The target is a DUF4222 domain-containing protein from Yersinia.

Target sequence: MTNPGSTTTNPIQLLDRYYNDKRGIRVHVIGYDSATGQVIFRRDDYEHDCSIPIRRFRKEYKAVV

Starting binder: SKEERKLARKIFARYIKIYREKFPGEEPTPYGPSPDVLEVLAKEVKKYAKGLSVKELKRIVRALKKEPSPPEANIGPHLISMFKKAIKEKEQ

This is the structural model for those sequences.
């Protein structure tokens, strides 16, 4: 299956992973941009994307088991 | 309109300035702010909105919807949500 939309030059790796923040609130990781080191995620009940550097993400978020 | 564009750019400049003052070690990104930044911006929007009428706030929201965020700092959709919340709180 080809991906015609891949004509963009963004180096975003698409992801579909769930993590919890320090408060136990679920986040949905949807991408990682290796050029900027940014983890891109969405929060429950919030309709816009958020981002955070990968080093902070690893410290502050835990994978859903 | 030209007036709406000027208004949106003024609002963007205000909140990018606040962002940079409060988070000097973080760079804005095209993907949206961190949760820490969102919390600060929401508090600043709430303060700013206290002195404005519902009509003025609706004008801001219309302006922000028409003018794209600066490409290095995608805060437009977040600001729209924050100003809409402020309108809702004033109406109720």
């Amino acid at each position: 299956m080809t991906n015609p939309g891949s004509t963009t030059t963004n180096p975003i790796q698409l992801l579909d992973r769930y993590y919890n923040d320090k408060r136990g609130i679920r986040v949905h990781v949807i991408g990682y941009d290796s050029a900027t080191g940014q983890v891109i995620f969405r929060r429950d009940d919030y309709e816009h994307d958020c981002s955070i550097p990968i080093r902070r993400f690893r410290k502050e978020y835990k994978a859903v088991v | 309109s030209k007036e709406e564009r000027k208004l949106a750019r003024k609002i963007f400049a205000r909140y990018i300035k606040i962002y940079r003052e409060k988070f000097p070690g973080e760079e804005p990104t095209p993907y949206g702010p961190s949760p820490d930044v969102l919390e600060v911006l929401a508090k600043e929007v709430k303060k700013y909105a206290k002195g404005l009428s519902v009509k003025e706030l609706k004008r801001i929201v219309r302006a922000l919807k028409k003018e794209p965020s600066p490409p290095e700092a995608n805060i437009g959709p977040h600001l729209i949500s924050m100003f809409k919340k402020a309108i809702k709180e004033k109406e109720q």

All structures and binding effects here are computed predictions, not measurements.

## Mutant 1

The binder substitutions are E to K at position 26, Y to F at 31 and P to T at 77. E26 forms a salt bridge with target R56, Y31 hydrogen-bonds to target D33 while packing against I12, Q38 and I40, and P77 contacts target H48. In predicted binding, this is a step backward from the parent, the best design so far. No reliable pose emerges, but placing lysine near arginine and removing the tyrosine hydroxyl may both hurt.

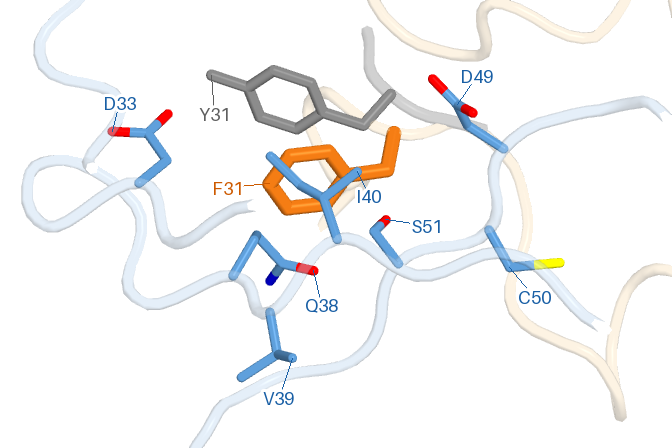
Y to F at 31, overlaid on the parent's pose, with the old side chain gray, the new orange, and target residues including D33 and I40 blue. Dashes in these pictures mark polar contacts in a single prediction; the text goes by what most predictions agree on, which may be fewer bonds.

## Mutant 2

We change G to E at position 32, D to E at 36, S to G at 69 and H to F at 78. G32 hydrogen-bonds to target S51, D36 pairs with target R56, and H78 hydrogen-bonds to target Y46 and D49; S69 has no steady partner. What this produces is weaker predicted binding. The pose is uncertain, but phenylalanine cannot supply histidine's side-chain hydrogen bonds.

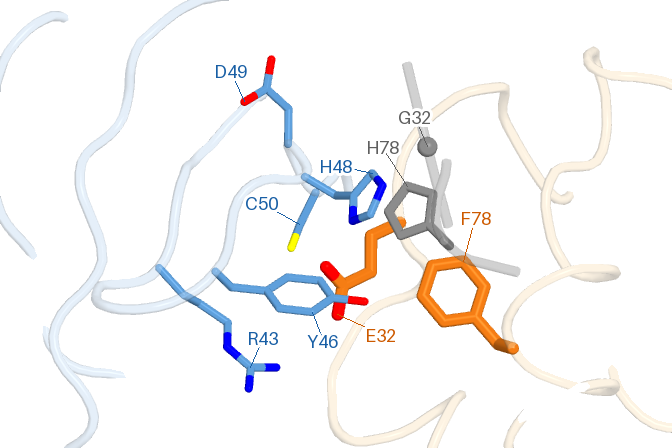
G to E at 32 and H to F at 78, with target Y46, H48 and D49.

## Mutant 3

We change Y to F at position 31 and P to D at 33. In this loop, Y31 bonds to target D33, and P33 grazes target C50 and S51. Predicted association is disfavored relative to the parent. No dependable pose results; the missing hydroxyl or a looser loop could be responsible.

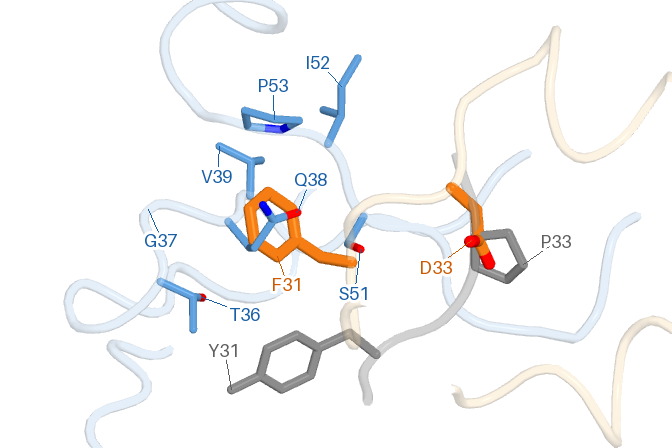
Y to F at 31 and P to D at 33, overlaid on the parent's pose, with target Q38 and S51.

## Mutant 4

We change P to Q at position 33, S to D at 34, L to H at 38 and H to N at 78. The first two brush target S51, and the others rest against target Y46. The set is predicted to be roughly binding-neutral, and the parent stays. The pose is too uncertain to explain why.

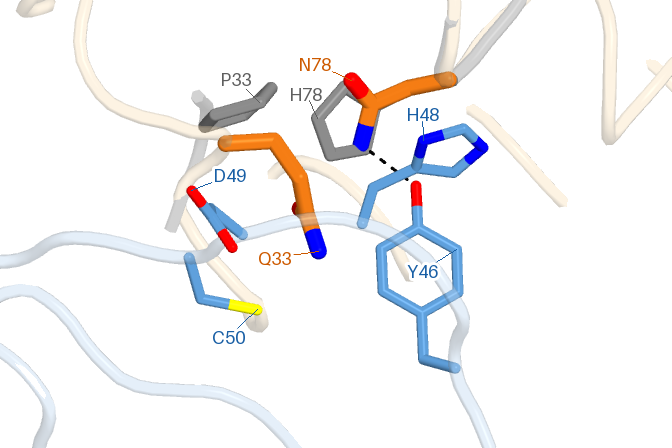
H to N at 78 and P to Q at 33, with target Y46, H48 and C50.

## Mutant 5

We change D to N at position 36 and H to F at 78, helical sites that engage target R56 and Y46, respectively. In modelled binding, this is a step backward. The pose is unresolved, but losing a salt bridge or histidine's hydrogen bonds is a plausible cost.

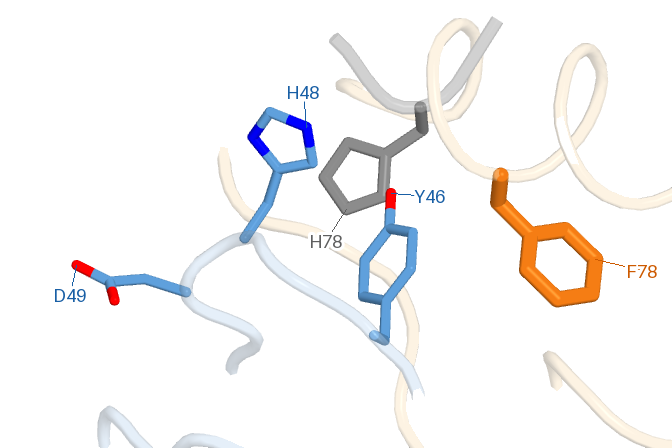
H to F at 78, with target Y46, H48 and D49.

## Mutant 6

We change F to M at position 12, which lacks steady target contact, and L to V at 38, which leans on target Y46. The pair produces tighter predicted binding and becomes the parent. V38 still meets Y46, binder P35 gains packing against target C50, and binder P77 loses packing against target H48. The smaller valine may let the second helix settle differently, though M12 could contribute.

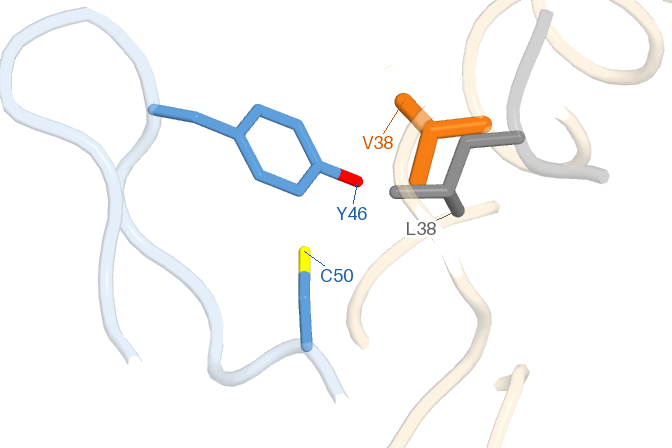
L to V at 38, with target Y46 and C50.

## Mutant 7

We change E to P at position 27, T to N at 29, E to N at 72 and G to K at 76. Only T29 steadily touches the target, at Q38 and S51. Predicted association is favored over the parent, and all four carry forward. N29 keeps the S51 hydrogen bond without the Q38 packing, and binder P35 loses target C50. These contacts do not explain the gain.

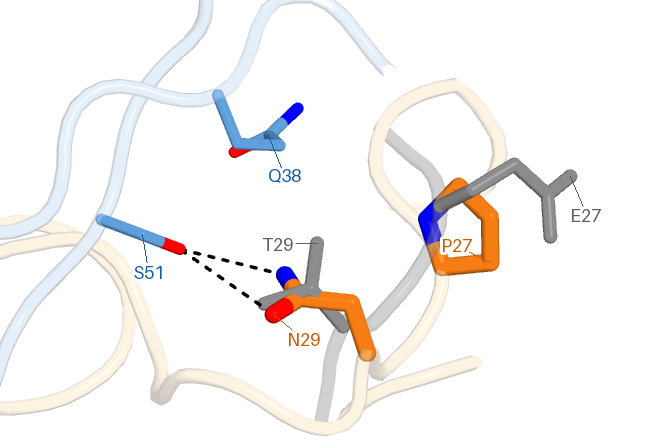
T to N at 29 and E to P at 27, with target Q38 and S51.

## Mutant 8

We change E to R at position 26, N to L at 29, Y to L at 31 and P to L at 33. These loop residues bond to target R56, S51, D33 and S51, respectively. The set is predicted to hinder binding greatly. No trustworthy pose remains; charge repulsion and lost side-chain hydrogen bonds are likely causes.

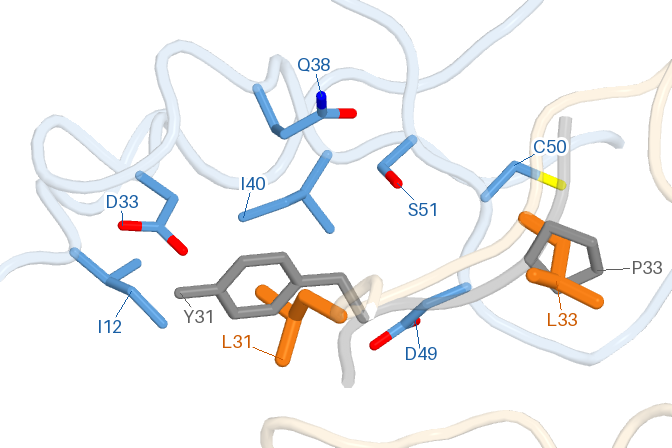
Y to L at 31 and P to L at 33, with target D33, I40 and S51.

## Mutant 9

We change Y to K at position 19, V to L at 38 and M to L at 82. V38 rests on target Y46, M82 grazes it, and Y19 has no steady target contact. In predicted binding, this is a large step backward. The pose is unreliable. Since the starting binder accommodates leucine at 38, disturbed packing within the binder may contribute.

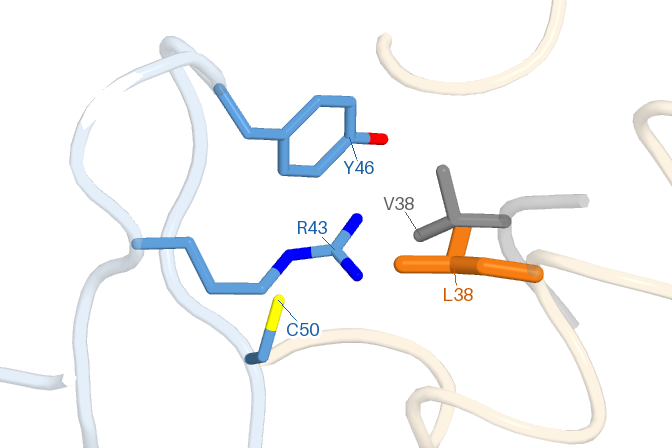
V to L at 38, with target R43, Y46 and C50.

## Mutant 10

We change G to D at position 25, which lacks a steady partner, and E to N at 26, which pairs with target R56. What this produces is weaker computed binding. N26 only brushes R56, although binder S34 gains a backbone bond to target S51 and binder P35 regains target C50. In this setting, the lost salt bridge seems to outweigh those gains.

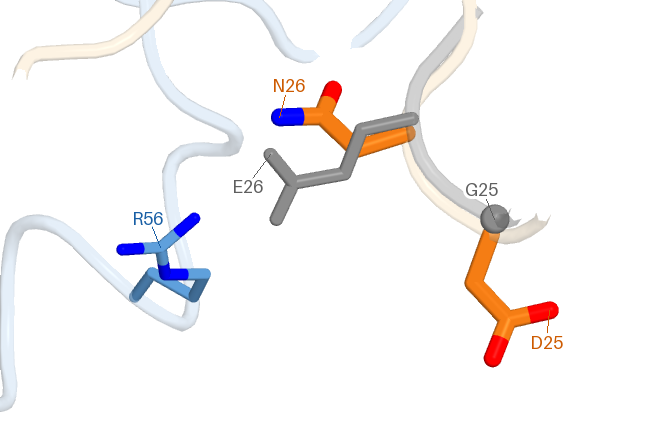
E to N at 26 and G to D at 25, with target R56.

## Mutant 11

We repeat G to D at position 25 and E to N at 26, adding Y to W at 19. Only E26 has a steady target partner, R56. Predicted association is favored, and this becomes the parent.

N26 now hydrogen-bonds to target Q38 and the S51 backbone and lies against target P53. Binder S34 engages target S51 and I52, and binder P35 regains target C50, while binder S81 loses packing against target H48. Only W19 separates this mutant from the previous one. It makes no steady target contact, so it probably acts indirectly, perhaps by positioning the loop.

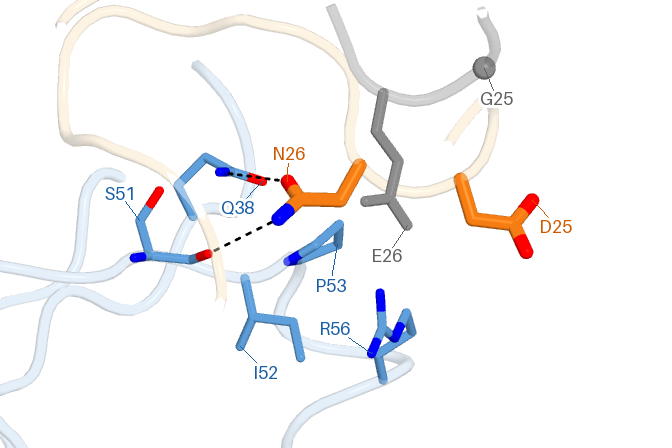
E to N at 26 and G to D at 25, with target Q38, S51 and P53.

## Mutant 12

We change N to E at position 29 and S to N at 81. N29 hydrogen-bonds to target S51, and S81 to target E47 and H48. The pair is expected to hinder binding severely. The pose is uncertain, but longer side chains may fit these polar sites poorly.

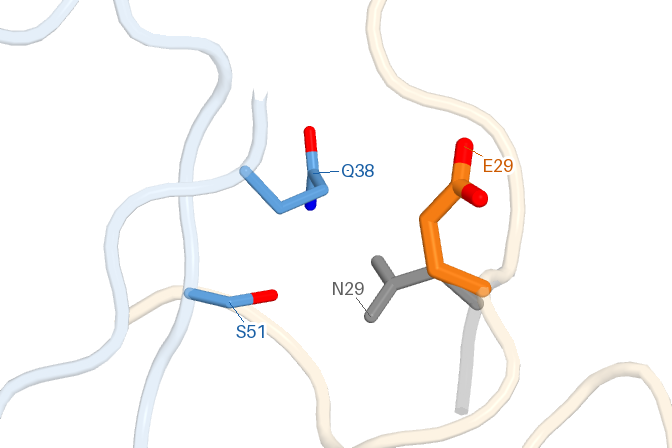
N to E at 29, overlaid on the parent's pose, with target Q38 and S51.

## Mutant 13

We change D to E at position 25, N to I at 29, S to G at 34 and H to F at 78. D25 skims target P53 and R56, N29 and S34 bond to target S51, and H78 bonds to target Y46 and D49. Predicted binding takes a large step backward. No pose is well defined; lost polar groups and glycine's flexibility could both matter.

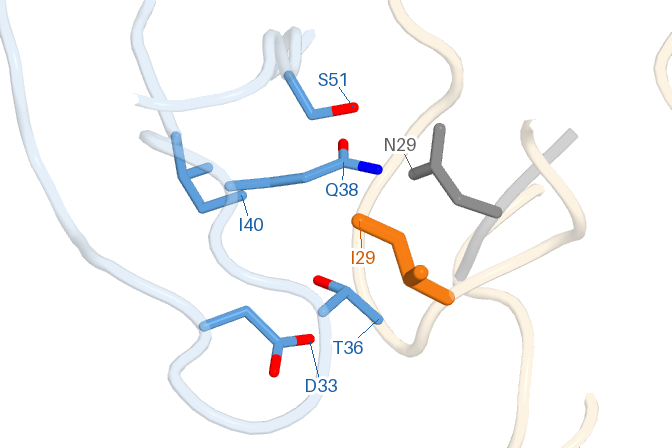
N to I at 29, with target Q38 and S51.

## Mutant 14

We change M to Y at position 12, E to D at 44 and N to P at 74, none steadily touching the target. This produces weaker predicted binding. The new residues also lack steady contacts, yet binder N26 loses its hydrogen bonds to target Q38 and S51, suggesting a shift transmitted through the fold.

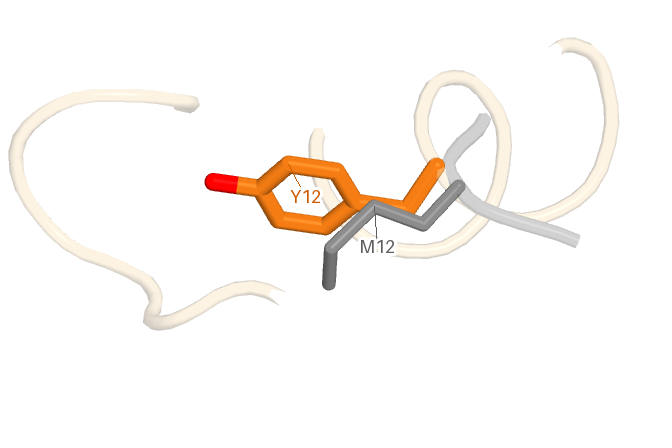
M to Y at 12, with no target residue close enough to draw.

## Mutant 15

We change N to Y at position 26, which contacts target Q38, S51 and P53, and P to L at 30, which has no steady partner. Predicted association is strongly disfavored. Y26 keeps those partners and adds target I52, while binder P35 loses target C50. The contacts hardly explain so large a drop; tyrosine's bulk or proline's removal may distort the loop.

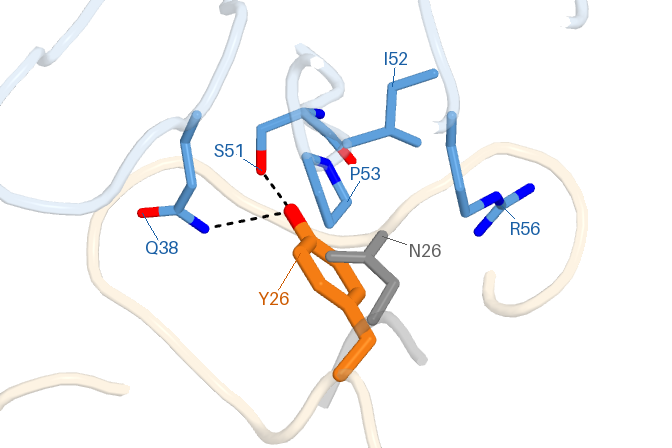
N to Y at 26, with target Q38, S51, I52 and P53.

## Mutant 16

We change E to D at position 4, A to V at 73 and S to T at 81. Only S81, in the fourth helix, steadily contacts the target, at E47 and H48. The set is predicted to help binding and carries forward. T81 keeps those hydrogen bonds, and binder G32 gains a backbone bond to target S51. Threonine may hold the hydroxyl more firmly, but its effect is not isolated.

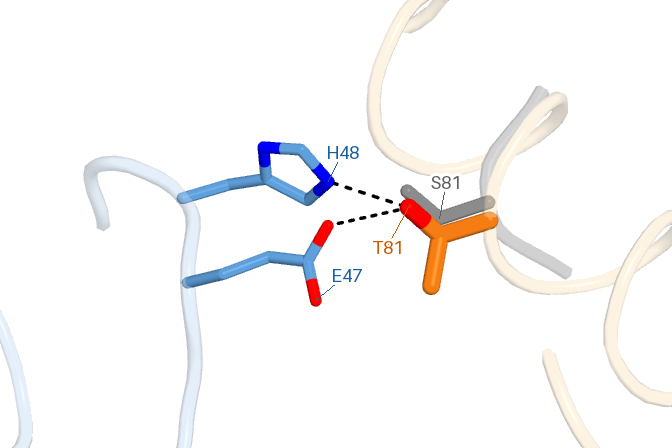
S to T at 81, with target E47 and H48.

## Mutant 17

We revert N to E at position 26, V to L at 38 and T to S at 81. N26 contacts target Q38, S51 and P53; V38, target Y46; and T81, target E47 and H48. In predicted binding, this is a step backward. E26 regains the salt bridge to target R56 but lacks asparagine's hydrogen bonds, L38 keeps Y46, and S81 loses E47. Binder S34 and P35 lose packing against target I52 and R43, respectively. Together, these losses may outweigh the salt bridge.

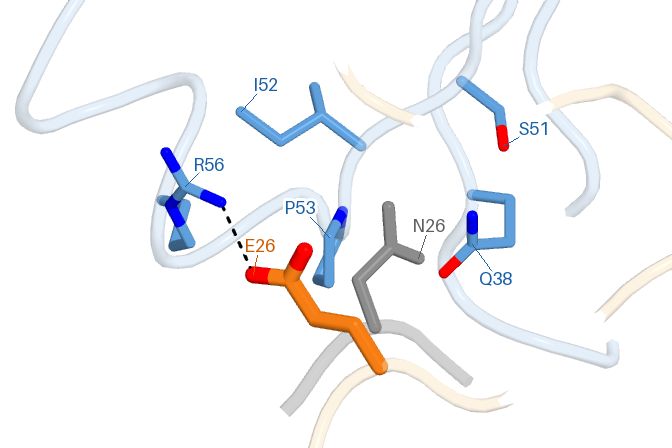
N to E at 26, with target Q38, P53 and R56.

## What the target wants

Mutant 16 is the best overall, with a confidently modelled interface and far better predicted binding than the start.

Final binder: SKEDRKLARKIMARYIKIWREKFPDNPPNPYGPSPDVVEVLAKEVKKYAKGLSVKELKRIVRALKKEPSPPNVNIKPHLITMFKKAIKEKEQ

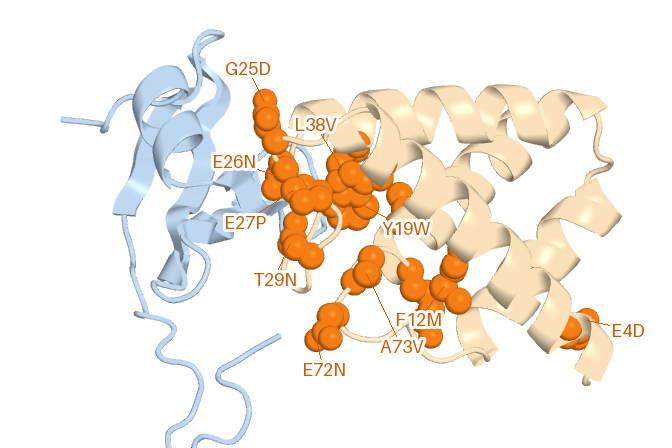
The final complex, with the target pale blue, the binder pale orange and side chains differing from the start as orange spheres.

The predictions favor a binder loop that hydrogen-bonds to target strand residue S51 through N26, N29 and the backbone of positions 32 to 34. Asparagine at 26 is favored alongside D25 and W19. Tyrosine at 31 supplies a ring for target I12 and I40 and hydrogen bonds for target N10 and D33.

In the binder's helices, they favor P35 against target F41 and R43, acidic D36 opposite target R56, and compact, hydrophobic V38 on target Y46. P77, polar H78 and hydroxyl-bearing T81 hold the target loop from Y46 to D49.

They argue against a positive charge at 26, leucine, isoleucine or glutamate at 29, replacing Y31, and phenylalanine at 78. Each of these appears only with other substitutions, so the individual penalties remain inferences.